# A nanobody against beta-phosphoglucomutase

How does a binder grip a surface where opposite charges sit among greasy side chains? This site on Lentilactobacillus beta-phosphoglucomutase mixes lysines and acidic residues with leucines and a tyrosine, spread over helices and loops. Our binder is a nanobody, and each chain is numbered sequentially.

The target: MTKFDDIKGFVFDLDGVITDTSVFHSQAWHQVADKVGAPWSQELEDGLKGISRMDSLEMILKAGNLSDKYTDEEKLTLQLKEYQLSQVS

The starting nanobody: QVQLVESGGGLVQAGGSLRLSCAASGIIVSNYIMAWYRQDPGKQRALVARIFRNDAIDYDDSVKGRFTISRDNAKNTVHLQMNSLKPEDTAVYYCNALNIPEDLNYWGQGTQVTVSS

Every structure and change in binding here is computed, not measured. Each design is made from the best so far, the baseline, and compared with it.

## CDR2 and CDR3 at the acidic helix

The binder's Arg53 forms salt bridges with the target's Glu73 and Glu74. Does R53H compromise binding? Yes, severely, according to the prediction. No reliable pose emerges, perhaps because the short, mostly neutral histidine ring fits poorly beside these glutamates.

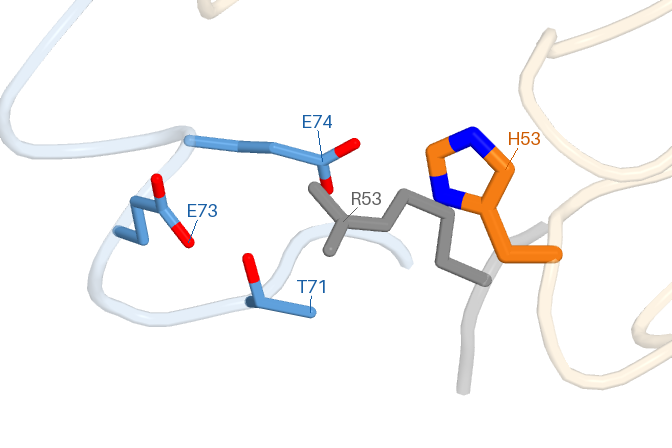
R53H near the target's Thr71, Glu73 and Glu74, with the old side chain gray, the new one orange and target residues blue. Only one of the repeated predictions is pictured each time, with dashes for its possible hydrogen bonds; the description keeps to bonds found in a majority of the models.

In CDR3, Pro101 rests against the same glutamates. What is the expected effect of P101I? It should enhance binding, and this design becomes the baseline. Ile101 keeps the same partners, so a branched side chain may cover their carbon stems better, or removing proline may relax the loop.

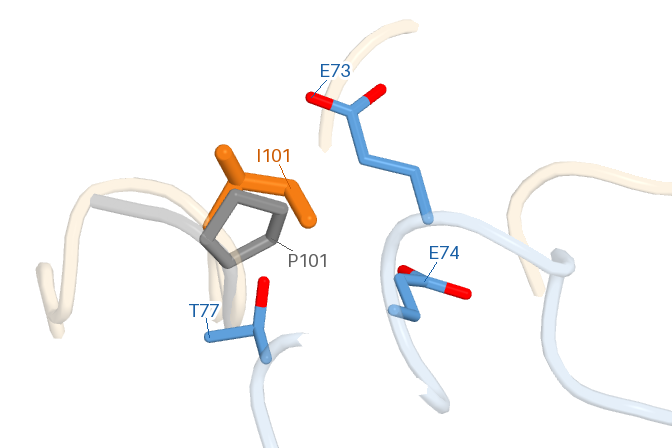
P101I beside the target's Glu73, Glu74 and Thr77.

## The Asp68–Lys69 loop and the CDRs

The binder's Ala56 touches the target's Lys69. Is A56K harmful or helpful? Neither, in the model, so alanine stays. Lys56 packs against Asp68 and Lys69 and forms a salt bridge with Asp68, but an exposed ion pair may barely repay the cost of displacing water.

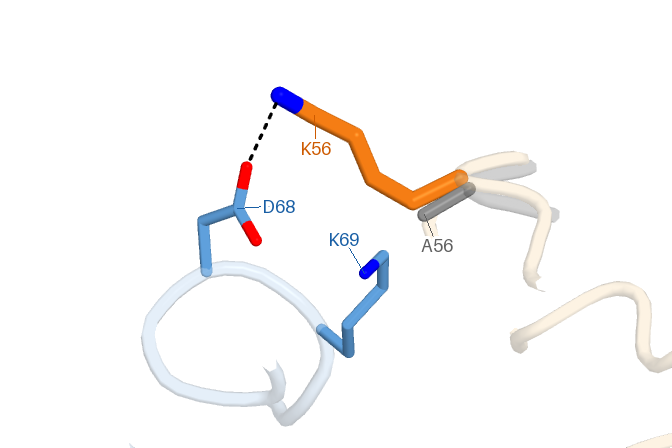
A56K beside the target's Asp68 and Lys69.

Does I101V, shortening the side chain that lies on the target's Glu73 and Glu74, compromise binding? No, it is predicted to match the baseline, which stands. Valine keeps those contacts, suggesting that isoleucine's extra carbon matters little. Elsewhere, the backbone of the binder's Ile57 gains a hydrogen bond to Lys69.

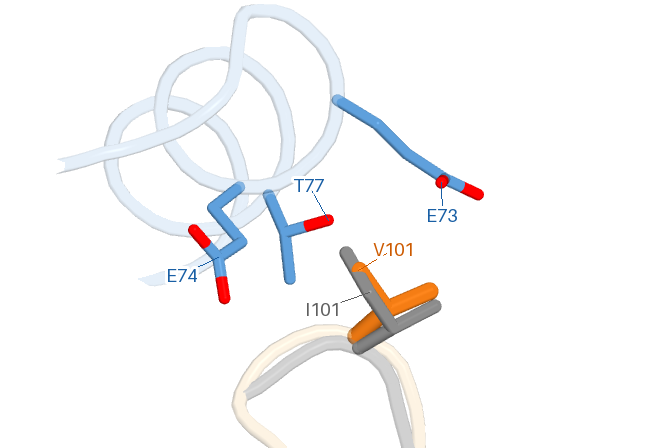
I101V beside the target's Glu73, Glu74 and Thr77.

Asn99 in CDR3 has no lasting contact with the target. What should we expect from N99S? Predicted binding improves, and the mutation is carried forward. Serine makes no lasting contact either, so the interface offers no explanation, though an effect on loop shape is possible.

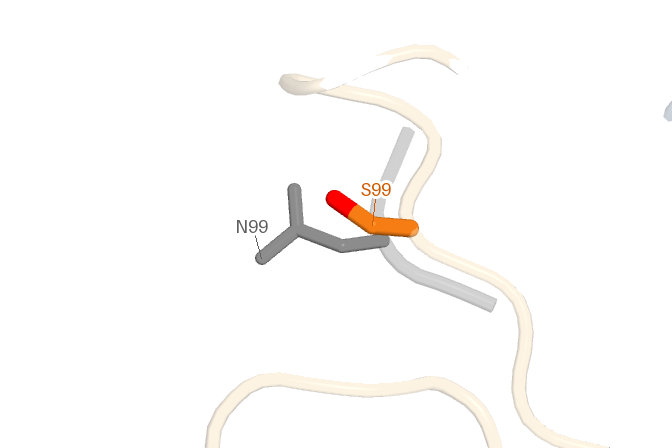
N99S, with no target residue close enough to draw.

Asn31 in CDR1 stays clear of the target, while Ala56 touches its Lys69. Is N31K/A56K harmful or helpful? Helpful, the model says, and both join the baseline. Lys31 finds no steady partner, while Lys56 again packs on Asp68 and Lys69 and pairs with Asp68. A56K alone was neutral, which hints at a role for Lys31, but that comparison preceded N99S, so the credit remains uncertain.

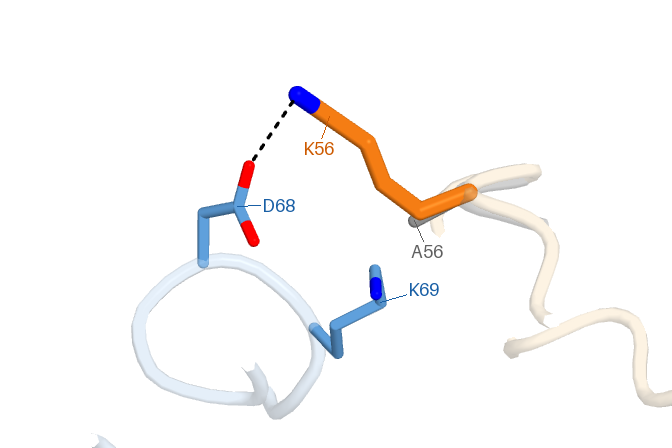
A56K beside the target's Asp68 and Lys69.

## Around Tyr70

The binder's Arg53 now only grazes Glu74, whereas its Ile100 nestles among the target's Lys35, Tyr70, Glu74, Thr77 and Leu78. Does R53H/I100M compromise binding? Yes, the predicted loss is large. Neither new residue holds a steady contact. Flexible methionine may fill the hollow less well, but R53H was already damaging alone, so we cannot blame I100M.

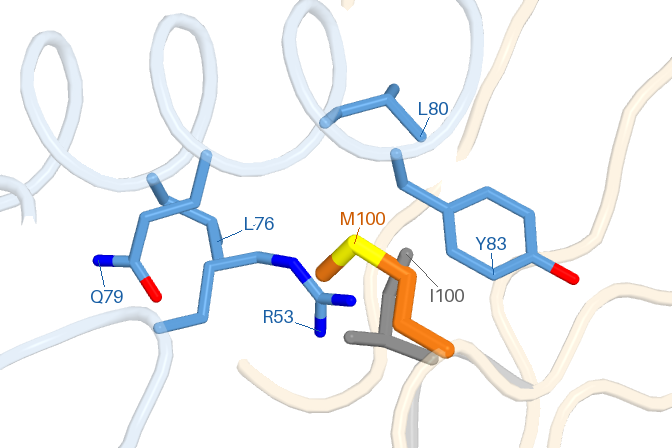
I100M, with the old binder laid onto the new pose, near the target's own Arg53, Leu76, Gln79, Leu80 and Tyr83.

The binder's Phe52 lies on the target's Leu66, Lys69 and Tyr70, and its Lys56 pairs with Asp68. What is the expected effect of F52D/K56E? Weaker binding. Asp52 loses touch and Glu56 only brushes Lys69. The pose shifts, and the binder gives up Ile33's packing on Tyr70 and the hydrogen bonds from Arg50 and Asn54. Its Tyr37 newly engages Gly37, and its Arg53 pairs with Glu74, without making up the loss. Lost aromatic packing and repulsion from Asp68 are both plausible causes.

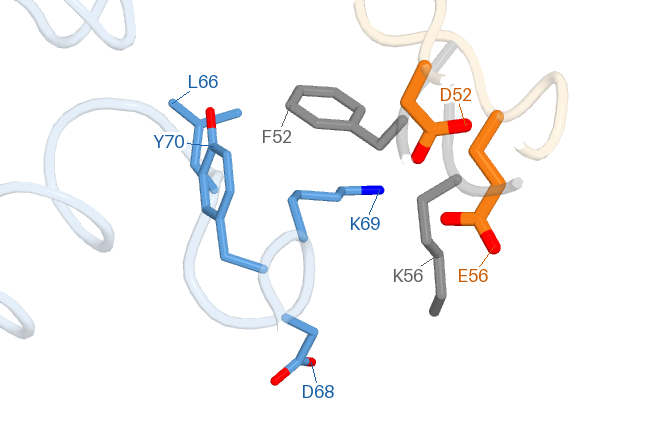
F52D/K56E near the target's Leu66, Asp68, Lys69 and Tyr70.

## The polar contacts of CDR2 and their neighbors

The binder's Asn54 hydrogen-bonds to the backbone of Asp68, and its Asp58 forms a salt bridge with Lys69. Is N54F/D58E harmful or helpful? Very harmful in the prediction, which yields no trustworthy pose. Phenylalanine may crowd the target's loop, or the longer glutamate may misplace its charge; this design cannot separate the two.

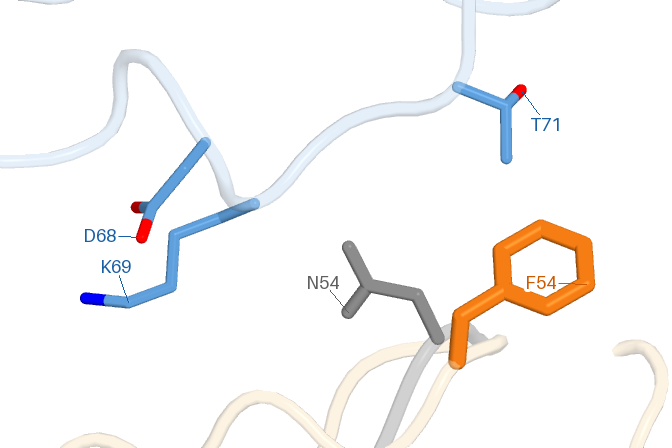
N54F, laid onto the earlier pose, near the target's Asp68, Lys69 and Thr71.

The binder's Arg50 hydrogen-bonds to the backbone of Val36, while Ile101 covers Glu73 and Glu74. Does R50H/I101M compromise binding? Yes, greatly, with no dependable modelled pose. Histidine probably cannot reach as arginine does, although the unbranched methionine could also be responsible.

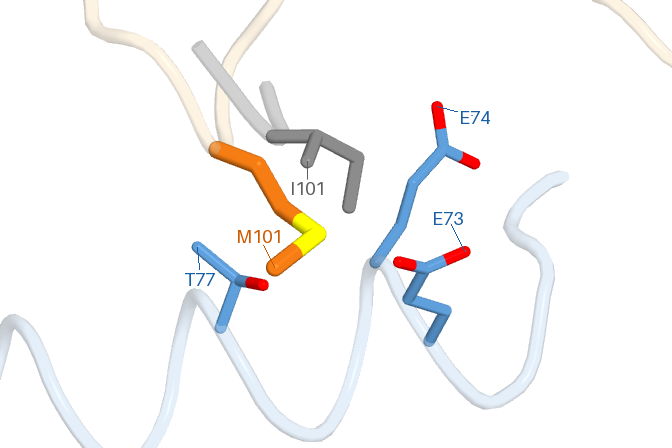
I101M, laid onto the earlier pose, near the target's Glu73, Glu74 and Thr77.

Arg53 and Ile57 of the binder just skim Glu74 and Lys69, respectively. What should R53L/I57V do? It is expected to have essentially no effect, and the baseline stands. Leu53 packs against Glu74, Val57 still skims Lys69, and the binder's Asp58 loses its salt bridge. Positive charge at position 53 thus seems dispensable here, and histidine's difficulty may lie in its shape or polarity.

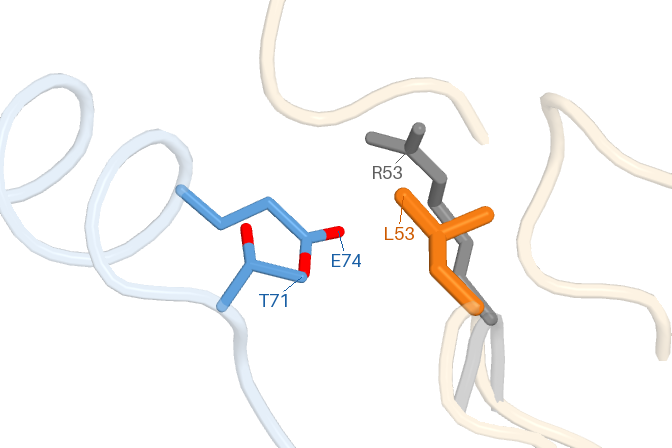
R53L beside the target's Thr71 and Glu74.

## The target's lysines and nearby nonpolar surface

Asp103 in CDR3 forms salt bridges with the target's Lys35 and Lys81. Is D103Y harmful or helpful? It is predicted to be very harmful, leaving no credible pose. A bulky, neutral ring presumably cannot replace a compact negative charge between lysines.

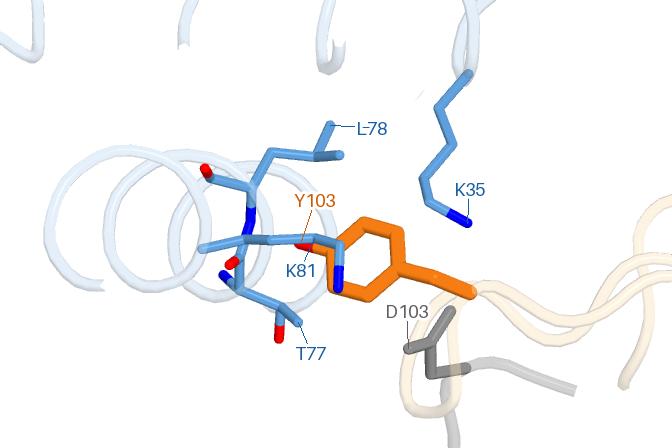
D103Y, laid onto the earlier pose, near the target's Lys35, Thr77, Leu78 and Lys81.

Does F52I, at the binder residue covering Leu66, Lys69 and Tyr70, compromise binding? Yes, predicted binding falls sharply, and the model cannot settle on a pose. Isoleucine is hydrophobic too, so this patch probably needs the breadth and flatness of a ring.

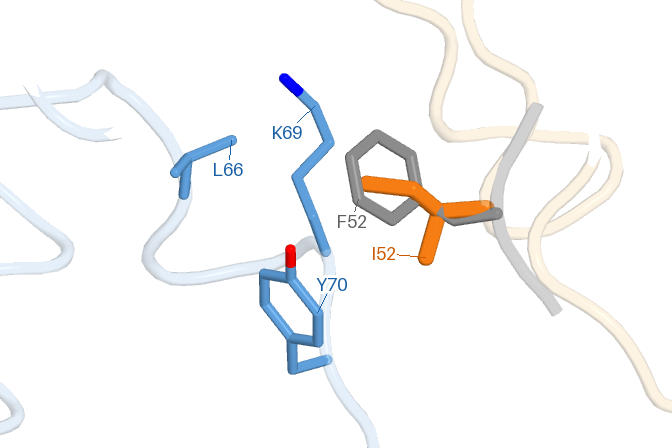
F52I, laid onto the earlier pose, near the target's Leu66, Lys69 and Tyr70.

The binder's Asn54 bonds to the Asp68 backbone, and its Asp103 pairs with Lys35 and Lys81. What is the expected effect of N54D/D103F? Much weaker binding. Asp54 makes no steady contact. Phe103 packs against Val32, Lys35, Leu78, Lys81 and Leu85, and its backbone hydrogen-bonds to Lys35. The binder's Leu98 also meets Lys35 and its Arg53 pairs with Glu74, but Asp58 loses Lys69 and Ile100 loses Lys35 and Thr77. As with tyrosine, a ring seems a poor substitute for Asp103's charge, though Asp54 may also repel Asp68.

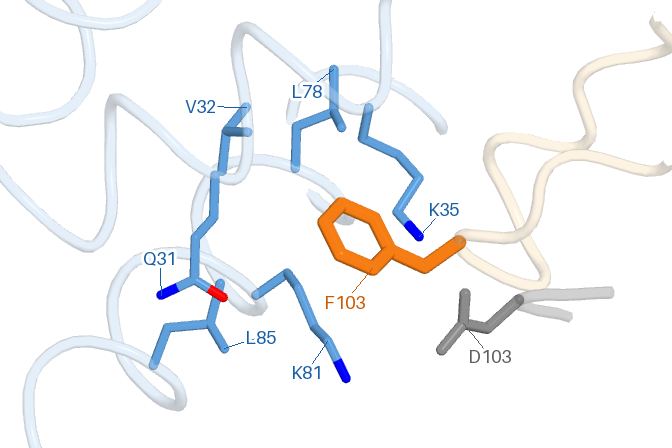
D103F among the target's Gln31, Val32, Lys35, Leu78, Lys81 and Leu85.

## The CDR3 tip and the edge of CDR2

The binder's Ile101 lies on Glu73 and Glu74, while its Glu102 has no steady partner. Is I101P/E102L harmful or helpful? Harmful, by prediction. Proline touches the same glutamates, Leu102 finds no partner, and the binder's Arg53 regains its salt bridges. The loss fits the earlier preference for isoleucine over proline, although E102L may contribute.

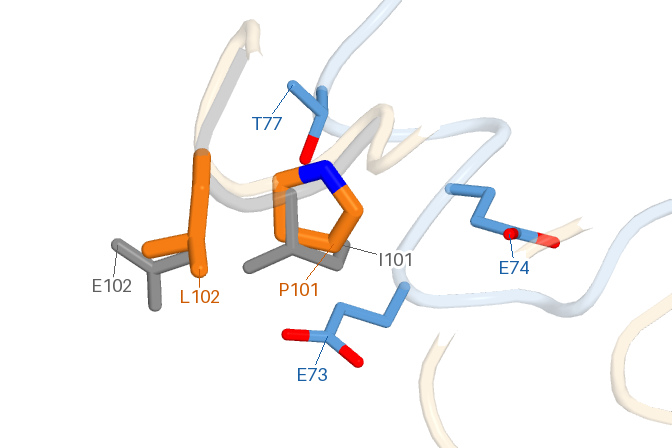
I101P/E102L near the target's Glu73, Glu74 and Thr77.

Does N54G, at the binder residue that hydrogen-bonds to the Asp68 backbone, compromise binding? No, modelled binding is about level, and asparagine stays. Glycine makes no steady contact, but the binder's Lys56 now bonds to that backbone and may compensate. If Asn54 contributed to the earlier losses when replaced, added bulk or charge seems a likelier cause than the missing bond.

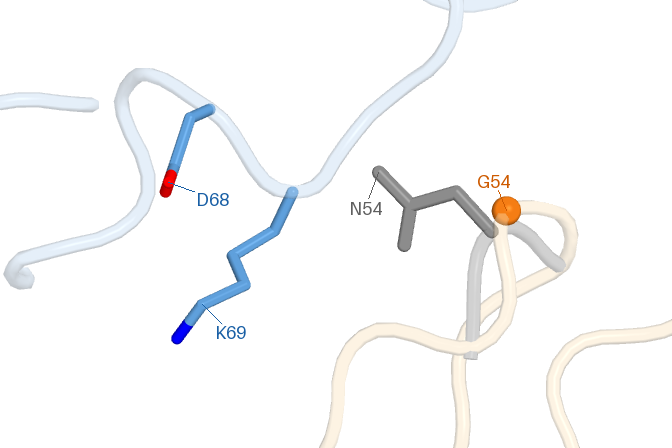
N54G beside the target's Asp68 and Lys69.

The binder's Ile57 only grazes Lys69. What do we expect from I57T? No appreciable change in binding, so the baseline holds. Threonine grazes Lys69 too, and Asp58 loses its salt bridge, suggesting that neither this side chain nor that ion pair contributes much.

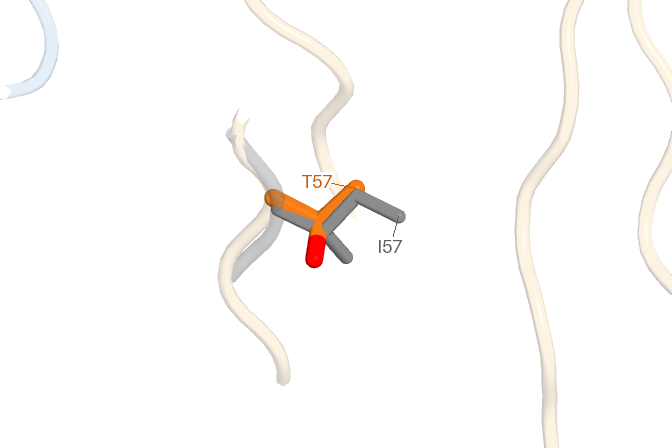
I57T, with no target residue close enough to draw.

## What this target wants

The best design carries N31K/A56K/N99S/P101I. It is predicted to bind far better than the starting nanobody, with a confidently modelled interface.

Its sequence: QVQLVESGGGLVQAGGSLRLSCAASGIIVSKYIMAWYRQDPGKQRALVARIFRNDKIDYDDSVKGRFTISRDNAKNTVHLQMNSLKPEDTAVYYCNALSIIEDLNYWGQGTQVTVSS

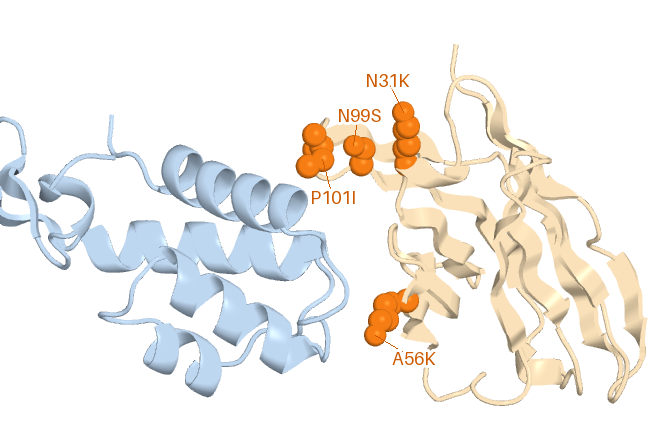
The final complex, with the target pale blue, the binder pale orange and side chains that differ from the start as orange spheres.

The predictions favor an aromatic ring at binder position 52, over the target's Leu66, Lys69 and Tyr70, and a compact acid at 103, between Lys35 and Lys81. At 101 they favor isoleucine or valine against Glu73 and Glu74. Ile33 on Tyr70, Arg50 at the Val36 backbone and Ile100 in its hollow are sensible to keep, though none is tested alone. Ser99 and the pairing of Lys31 with Lys56 also improve predicted binding, for reasons the contacts do not settle.

There appears to be room for leucine at 53, glycine at 54, and valine or threonine at 57. The predictions argue against histidine at 53, proline at 101, isoleucine or aspartate at 52, and aromatic rings at 103. Bulk or negative charge at 54 and an acid at 56 are suspect, but only on the evidence of paired mutations.